Side-chain swaps in a minibinder against a four-helix bundle protein

A phenylalanine on one helix of the target, a four-helix bundle protein from Candidatus Peregrinibacteria, marked the site studied here. Beside it lay a patch of leucine, isoleucine and valine side chains, bordered by a run of lysines.

Target sequence: MITTSSTPTHTTGTAQKGDRTAQRNLAERTSKFAYNVRTFVRRTPKTLASMGDCRRLARSSGEIGSSYLQADIAPSREAFLFHITDCCREARQTGHWLHLLSGDLDEKGEQMHAKLVQEAGELEKIFGAILYKVRSKKKED

Starting minibinder, 63 residues: NSSSSESSDEELARAERLFDAFVDKVRRAPKSERPAITARYEKIAEGNSILRLMLILWLILNN

Co-folded model of the target and the binder:
Amino acid sequence: MITTSSTPTHTTGTAQKGDRTAQRNLAERTSKFAYNVRTFVRRTPKTLASMGDCRRLARSSGEIGSSYLQADIAPSREAFLFHITDCCREARQTGHWLHLLSGDLDEKGEQMHAKLVQEAGELEKIFGAILYKVRSKKKED
Amino acid sequence: NSSSSESSDEELARAERLFDAFVDKVRRAPKSERPAITARYEKIAEGNSILRLMLILWLILNN
Repeated sequence: MITTSSTPTHTTGTAQKGDRTAQRNLAERTSKFAYNVRTFVRRTPKTLASMGDCRRLARSSGEIGSSYLQADIAPSREAFLFHITDCCREARQTGHWLHLLSGDLDEKGEQMHAKLVQEAGELEKIFGAILYKVRSKKKED
Repeated sequence: NSSSSESSDEELARAERLFDAFVDKVRRAPKSERPAITARYEKIAEGNSILRLMLILWLILNN
């Protein structure tokens, strides 16, 4: 029996489930990414070398979403800019820690790792492009 | 199927097009009309986090 995990989706009607803006909502996207990292860390074999890298990976992946949320409540424009820049930096750091954890994975672990590497790169690209694009338009002024 | 999927590249490109249009309209418009243009794009950005960030940062850097 699969209770169709049809968690009640009472925001119903015209808006569909996929239209909950999961991809448009960076808060949800970054939170899901951090969750997926923790799933990967949980099943990754722990050695003396990898234990510290796993801890750093979990921290950096969580900081992406945390910094995004802090930007949302930033008390000043300068703090807002700092936190968005931090999102980009932490996404880059997350990719680095993932790179260090690319050995001794089973097939499922390698699949998870590849998806995490891709998503970390995409998040870095998104935040970096936002900063670059805005600066480029300012220069053309 | 990926044609309508909002991959990161496609989502970013859409936000960039909307942002470019915003900047062009604001720069061409009289100063009296700029708040209305900004408000319109802020509304569009409610459904696009990338565009929202671009608008906020642009306003920060350009007053």

All structures were predicted, and every change in binding was computed from those structures rather than measured.

In the starting design, the binder's helix 3 laid Ile50, Leu53, Met54, Ile56, Leu57 and Ile60 across the patch around target Phe80, Ile130 and Val134. Helix 1 followed target Lys125, Lys133 and Lys137 with a mixture of acidic and nonpolar side chains. Each round made one swap in the reference, meaning the best design so far, and a swap was carried forward only if it improved on that design.

Round 1 tested E6L, which was predicted to be tolerated, with no real change. Neither glutamate nor leucine held a steady target contact from this position in the binder's N-terminal loop, which probably explained the indifference. The starting design remained the reference.

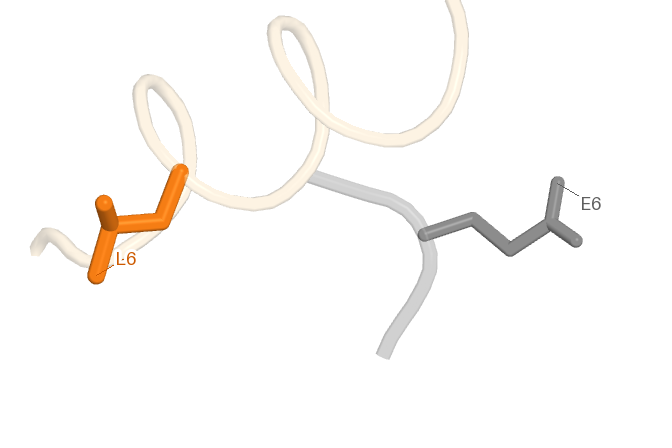
E6L, with the old side chain gray and the new one orange; target residues, blue in close-ups, are too distant to be drawn here. Dashes in these pictures mark polar contacts in a single prediction; the text follows the consensus of the predictions, so the two can differ.

In round 2, L57R was predicted to be severely damaging. Leu57 on helix 3 had rested against target Phe80, Leu81 and Val134, and the arginine variant could not be placed reliably. A likely cause was the cost of stripping water from a charged group to set it among nonpolar side chains.

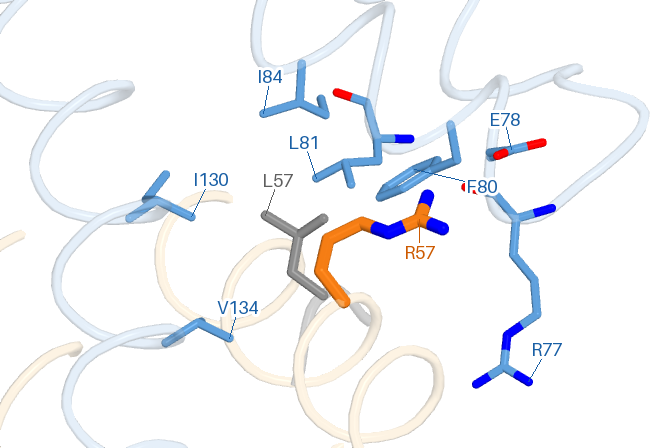
L57R laid onto the earlier pose, with target Phe80, Leu81, Ile84 and Val134.

S49T, in round 3, was predicted to be damaging. Ser49 on helix 3 had touched target Leu26 and hydrogen-bonded to its backbone. Threonine kept the hydroxyl but added a methyl branch that may have crowded this close approach, although its modelled placement was too uncertain to confirm that.

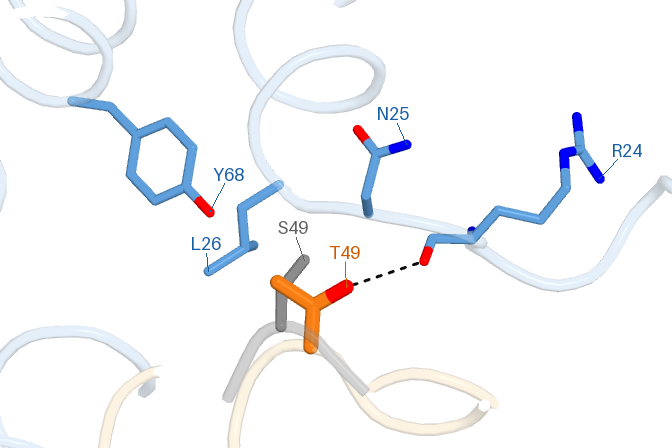
S49T with target Arg24, Asn25, Leu26 and Tyr68.

Round 4 introduced S8K, a swap predicted to be damaging. Ser8 on helix 1 had hydrogen-bonded to target Arg29 and Glu122. Lysine gave up those bonds and reached target Glu119 for a salt bridge, but it also brought positive charge close to Arg29, which lost its salt bridge to binder Glu11. The repulsion and the lost pairings apparently outweighed the gain.

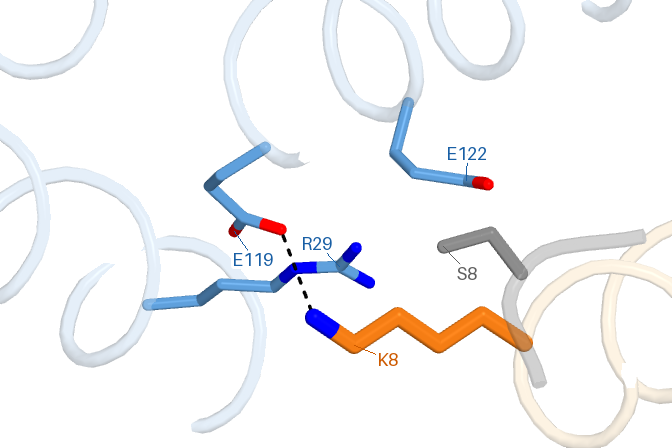
S8K, with the old binder laid onto the new pose, beside target Arg29, Glu119 and Glu122.

The swap in round 5, W58D, was predicted to be damaging. Trp58 on helix 3 had leaned on target Val134, whereas aspartate formed a salt bridge with target Lys137. The binder shifted, and Lys137 lost its salt bridge to binder Asp20 and its backbone hydrogen bond to binder Arg27. The new acid seemed to compete for a lysine that was already engaged.

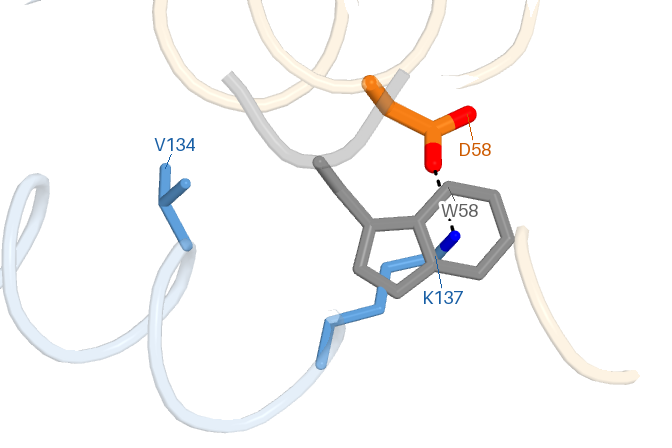
W58D with target Val134 and Lys137.

L61G, in round 6, was predicted to be neutral. Leu61, late in helix 3, had only grazed target Val134, Arg135 and Lys138, and glycine was similarly marginal near target Arg77 and Lys138. The leucine presumably contributed little in this design.

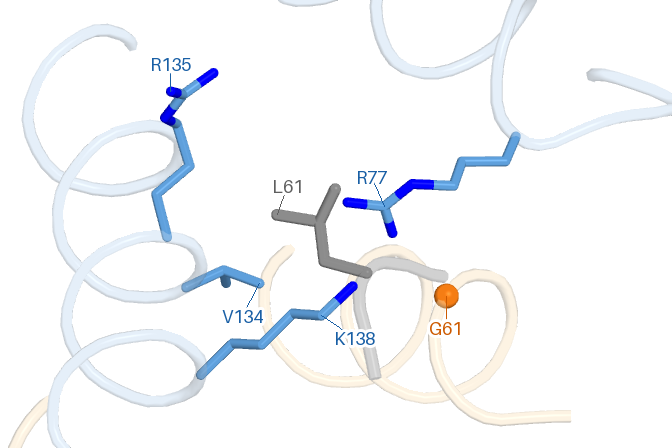
L61G with target Arg77, Val134, Arg135 and Lys138.

In round 7, L57W was predicted to be tolerated, without improving on the reference. Tryptophan kept the leucine's contacts with target Phe80 and Val134 and exchanged Leu81 for Lys137. The pose moved, bringing binder Ile60 onto target Ser76 while helix 1 lost some contact with Val134 and Lys137. Set beside the arginine result, this suggested that nonpolar character mattered more than exact size at position 57.

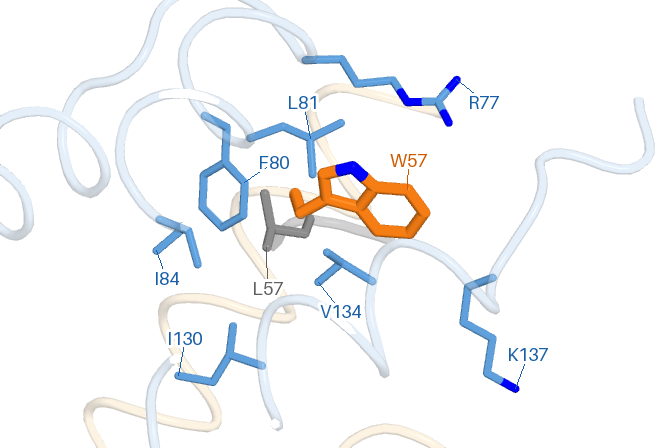
L57W with target Phe80, Leu81, Val134 and Lys137.

Round 8 tested L59P, which was predicted to be advantageous and became the reference. Leu59 had made no lasting target contact, and proline only brushed target Arg77. The gains lay nearby, where binder Leu61 settled against target Leu81 and binder Asn62 hydrogen-bonded to the backbone of target Lys138. On helix 1, Ser8 stopped packing against target Glu122 and Glu11 lost its salt bridge to target Arg29. Proline lacks a backbone amide hydrogen and tends to interrupt helices, so it may have redirected the end of helix 3 toward the target.

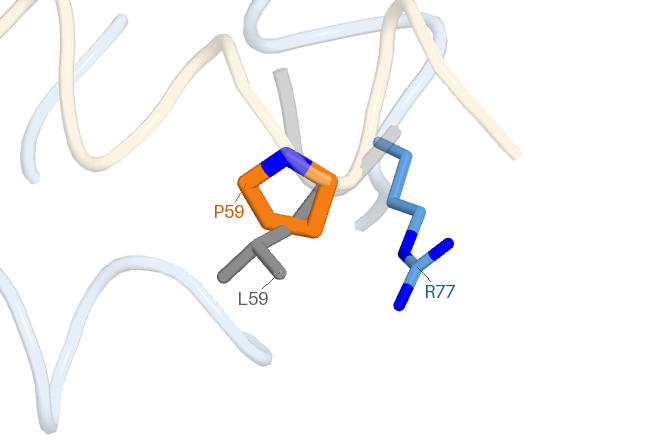
L59P with target Arg77.

I50V, made on that new reference in round 9, was predicted to be damaging. Ile50 on helix 3 had spanned target Ile126 and Ile130, but valine, shorter by a carbon, reached only Ile130. Hydrogen bonds from binder Glu46 and Ser49 to the backbone of target Ala22 also disappeared. The longer side chain appeared necessary to fill this part of the patch.

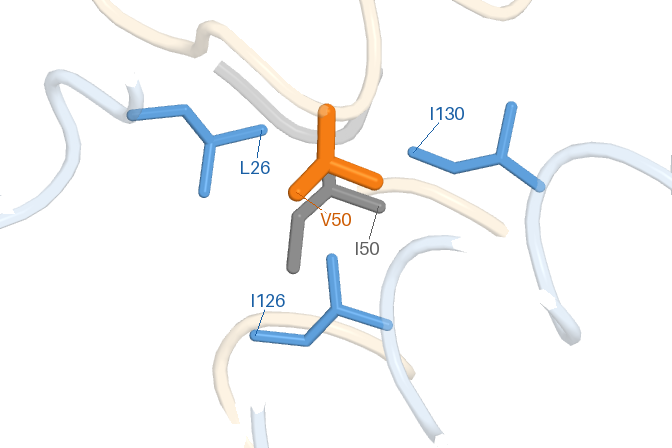
I50V with target Leu26, Ile126 and Ile130.

In round 10, S5G was predicted to be tolerated but brought no gain. Ser5, in the binder's N-terminal loop, had hydrogen-bonded to target Glu122, while glycine made no steady contact. The bond from binder Asn62 to target Lys138 was also lost. Hydrogen bonds near flexible chain ends compete with water, which may explain why these counted for little.

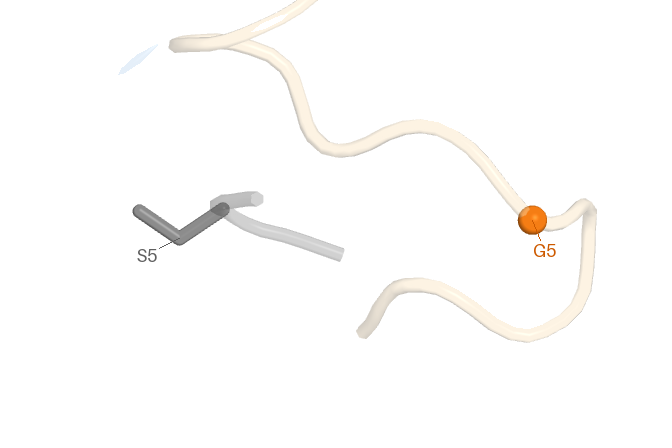
S5G, with the old binder laid onto the new pose and no target residue near enough to draw.

Round 11 brought S49M, predicted to be damaging. In this reference, Ser49 sat against target Ala22 and Leu26 and hydrogen-bonded to the Ala22 backbone. Methionine lay against target Gln23, Leu26 and Tyr68 without that bond, while binder Leu53 and Ile60 lost contact with target Phe127 and Phe80, respectively. Together with the threonine result, this pointed to a preference for a small, unbranched polar residue.

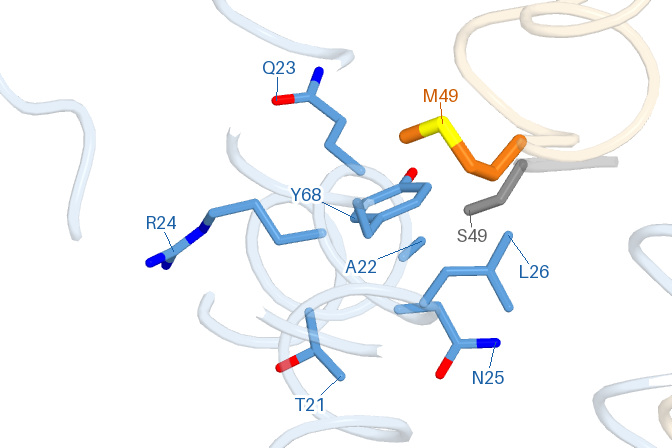
S49M with target Ala22, Gln23, Leu26 and Tyr68.

L12E was predicted to be severely damaging in round 12. Leu12 on helix 1 had packed against target Lys125 and Ala129, and no dependable pose emerged with glutamate. Although a nearby lysine might seem to invite an acid, the leucine probably used the lysine's hydrocarbon stem and the alanine's methyl group, a surface poorly suited to a carboxylate.

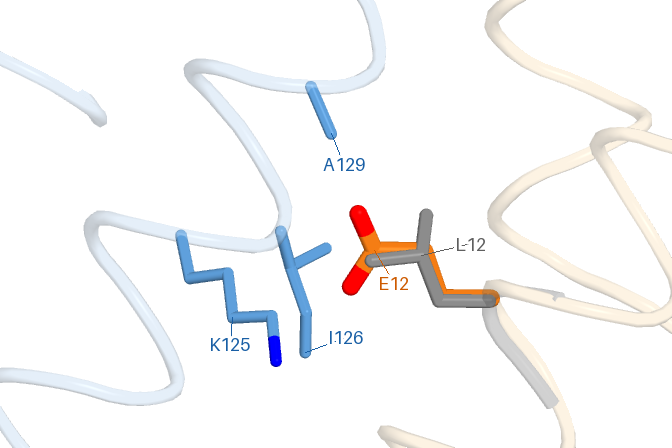
L12E laid onto the earlier pose, with target Lys125, Ile126 and Ala129.

In round 13, R27Q was predicted to be damaging. Arg27 on helix 1 had donated a hydrogen bond to the backbone of target Lys137. Glutamine bonded instead to the backbone of target Lys138, which lost its bond to binder Asn62. Arginine's reach and positive charge may have better suited the exposed carbonyls at the end of the target helix.

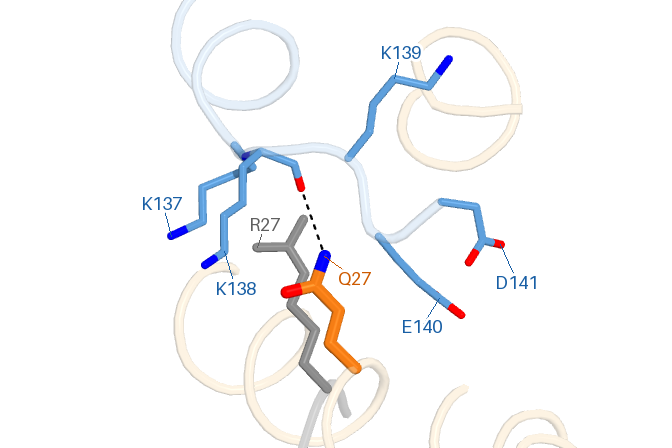
R27Q with target Lys137, Lys138, Lys139, Glu140 and Asp141.

Round 14 tested D20Q, and it was predicted to be highly damaging. Asp20 on helix 1 had formed salt bridges with target Lys133 and Lys137. With glutamine, the binder's position became uncertain. A neutral amide can form hydrogen bonds but cannot offset the charge of neighboring lysines, so the lost negative charge was the likeliest cause.

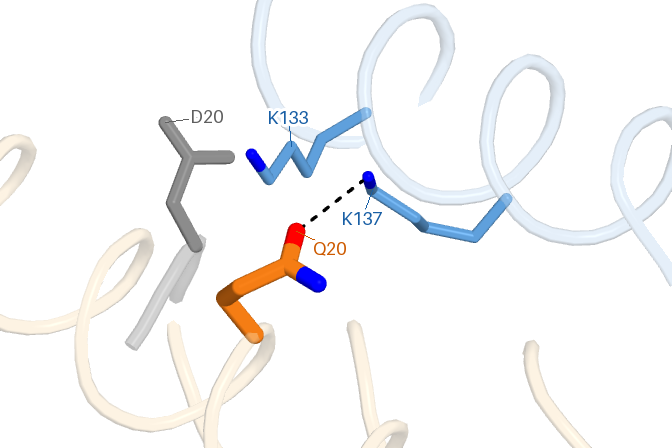
D20Q with target Lys133 and Lys137.

E11Q, in round 15, was predicted to be advantageous and joined L59P in the reference. Glu11 on helix 1, without its salt bridge since round 8, had only skimmed target Asn25, and glutamine made similarly faint contact with target Arg29. Nearby, binder Ser8 regained its packing against target Glu122, and both Ser8 and Leu12 reached target Ile126. Removing an unpaired charge may have let this end of the helix sit closer.

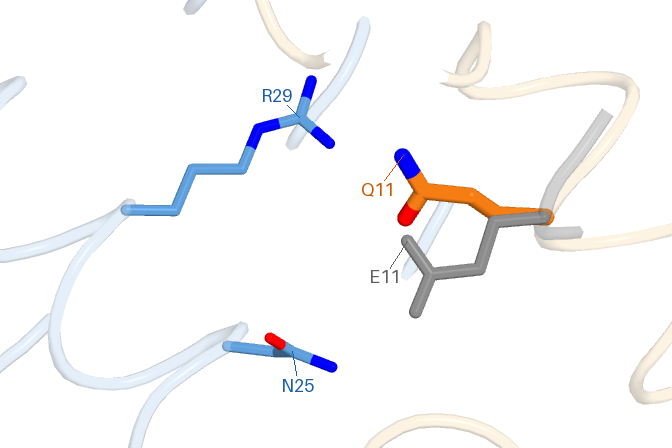
E11Q with target Asn25 and Arg29.

In round 16, W58Y was predicted to be advantageous and was carried forward. By then Trp58 on helix 3 touched target Val134 and Lys137 only lightly, and tyrosine did the same, so the contacts did not explain the gain. Unlike the earlier aspartate, tyrosine kept an uncharged aromatic ring, which may have suited this edge of the interface.

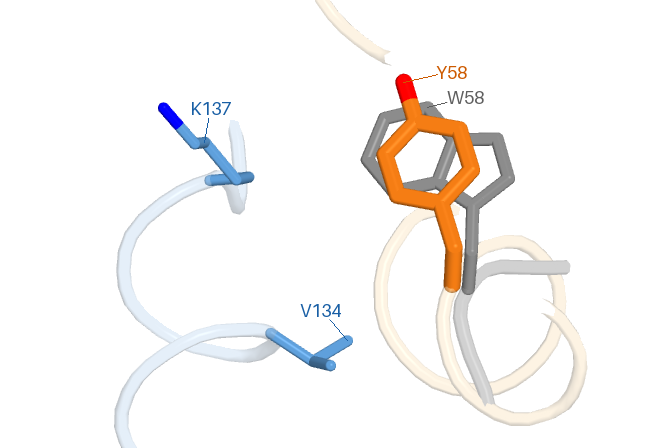
W58Y with target Val134 and Lys137.

Round 17 introduced V23W, which was predicted to be severely damaging. Both valine and tryptophan packed against target Lys137 from helix 1, but the binder moved. Its Arg27 lost the hydrogen bond to the Lys137 backbone, Leu57 left target Leu81, and Ile60 left target Phe80. New contacts, including a hydrogen bond from binder Arg52 to target Tyr68, did not compensate. The bulky ring probably levered both helices out of position.

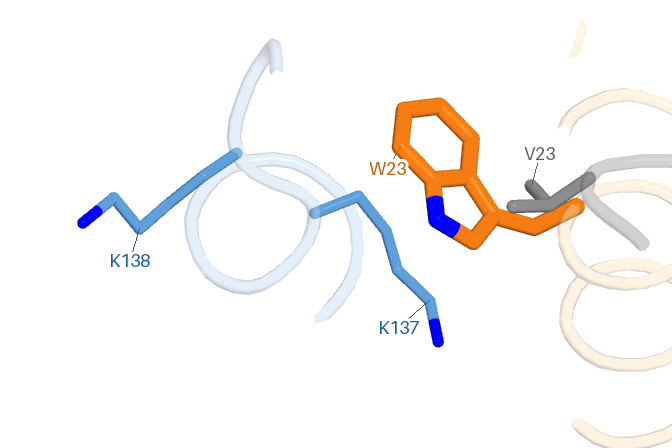
V23W with target Lys137 and Lys138.

E16R, the swap in round 18, was predicted to be highly damaging. Glu16 on helix 1 had lain against target Lys133, and the arginine variant gave no trustworthy pose. Although the glutamate had formed no salt bridge, reversing its charge beside the target's lysines plausibly introduced repulsion.

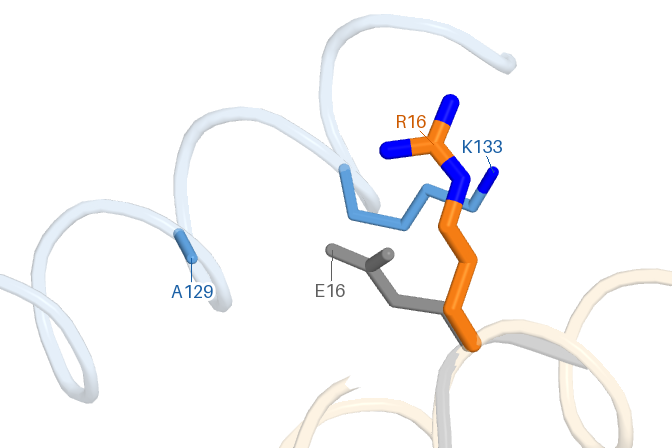
E16R laid onto the earlier pose, with target Ala129 and Lys133.

In round 19, F19A was predicted to be severely damaging. Phe19 on helix 1 had covered target Lys133, Val134 and Lys137, and the alanine variant could not be positioned with confidence. A methyl group presumably left a gap where the ring had met the valine and the lysine stems.

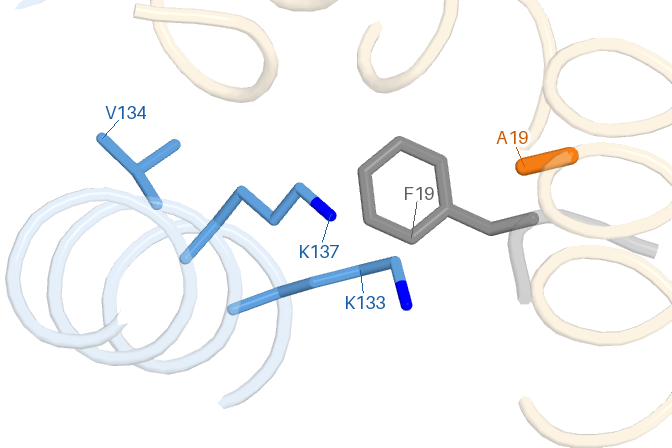
F19A with target Lys133, Val134 and Lys137.

The best design overall was the reference established in round 16, carrying E11Q+W58Y+L59P: NSSSSESSDEQLARAERLFDAFVDKVRRAPKSERPAITARYEKIAEGNSILRLMLILYPILNN

It was predicted to bind far better than the starting design, and its interface was modelled with confidence. None of the swapped residues was itself a main contact. The original core was largely preserved, while binder Leu61 now packed against target Leu81 and Val134, and binder Asn62 hydrogen-bonded to the backbones of target Val134 and Lys138.

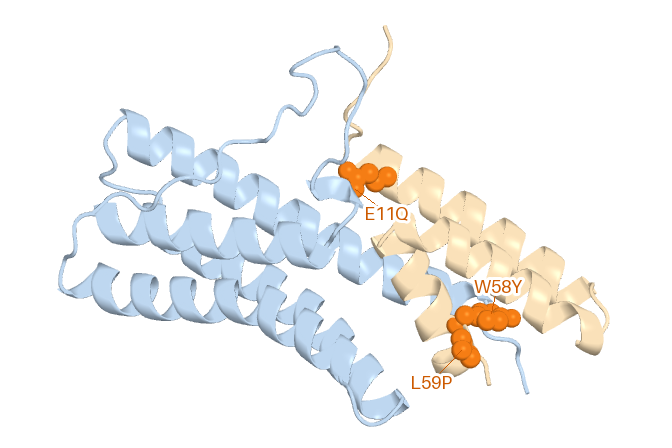
The whole final complex, with the target pale blue, the binder pale orange and the side chains of E11Q+W58Y+L59P as orange spheres.

Overall, the predictions favored a nonpolar helix 3 face over target Phe80, Leu81, Ile126, Ile130 and Val134, with isoleucine's full length at binder position 50, a large hydrophobic residue at 57, and serine at 49 against the target backbone. Binder Leu53, Met54, Ile56 and Ile60 completed that face, although they were never swapped. On helix 1, the predictions favored matching both parts of the target's lysines, with Leu12, Phe19 and a compact Val23 for the hydrocarbon stems and acids at 16 and 20 for the charge. Binder Ser8 and Arg27 supplied hydrogen bonds at either end. At the margins, the preferred residues were glutamine at 11, tyrosine at 58 and proline at 59, while the swaps tried in the N-terminal loop made little difference. The predictions argued against putting charge at binder positions 12 or 57, an acid at 58, or positive residues beside target Arg29 and Lys133, and against neutralizing binder Asp20, trimming positions 19 and 50, or enlarging positions 23 and 49.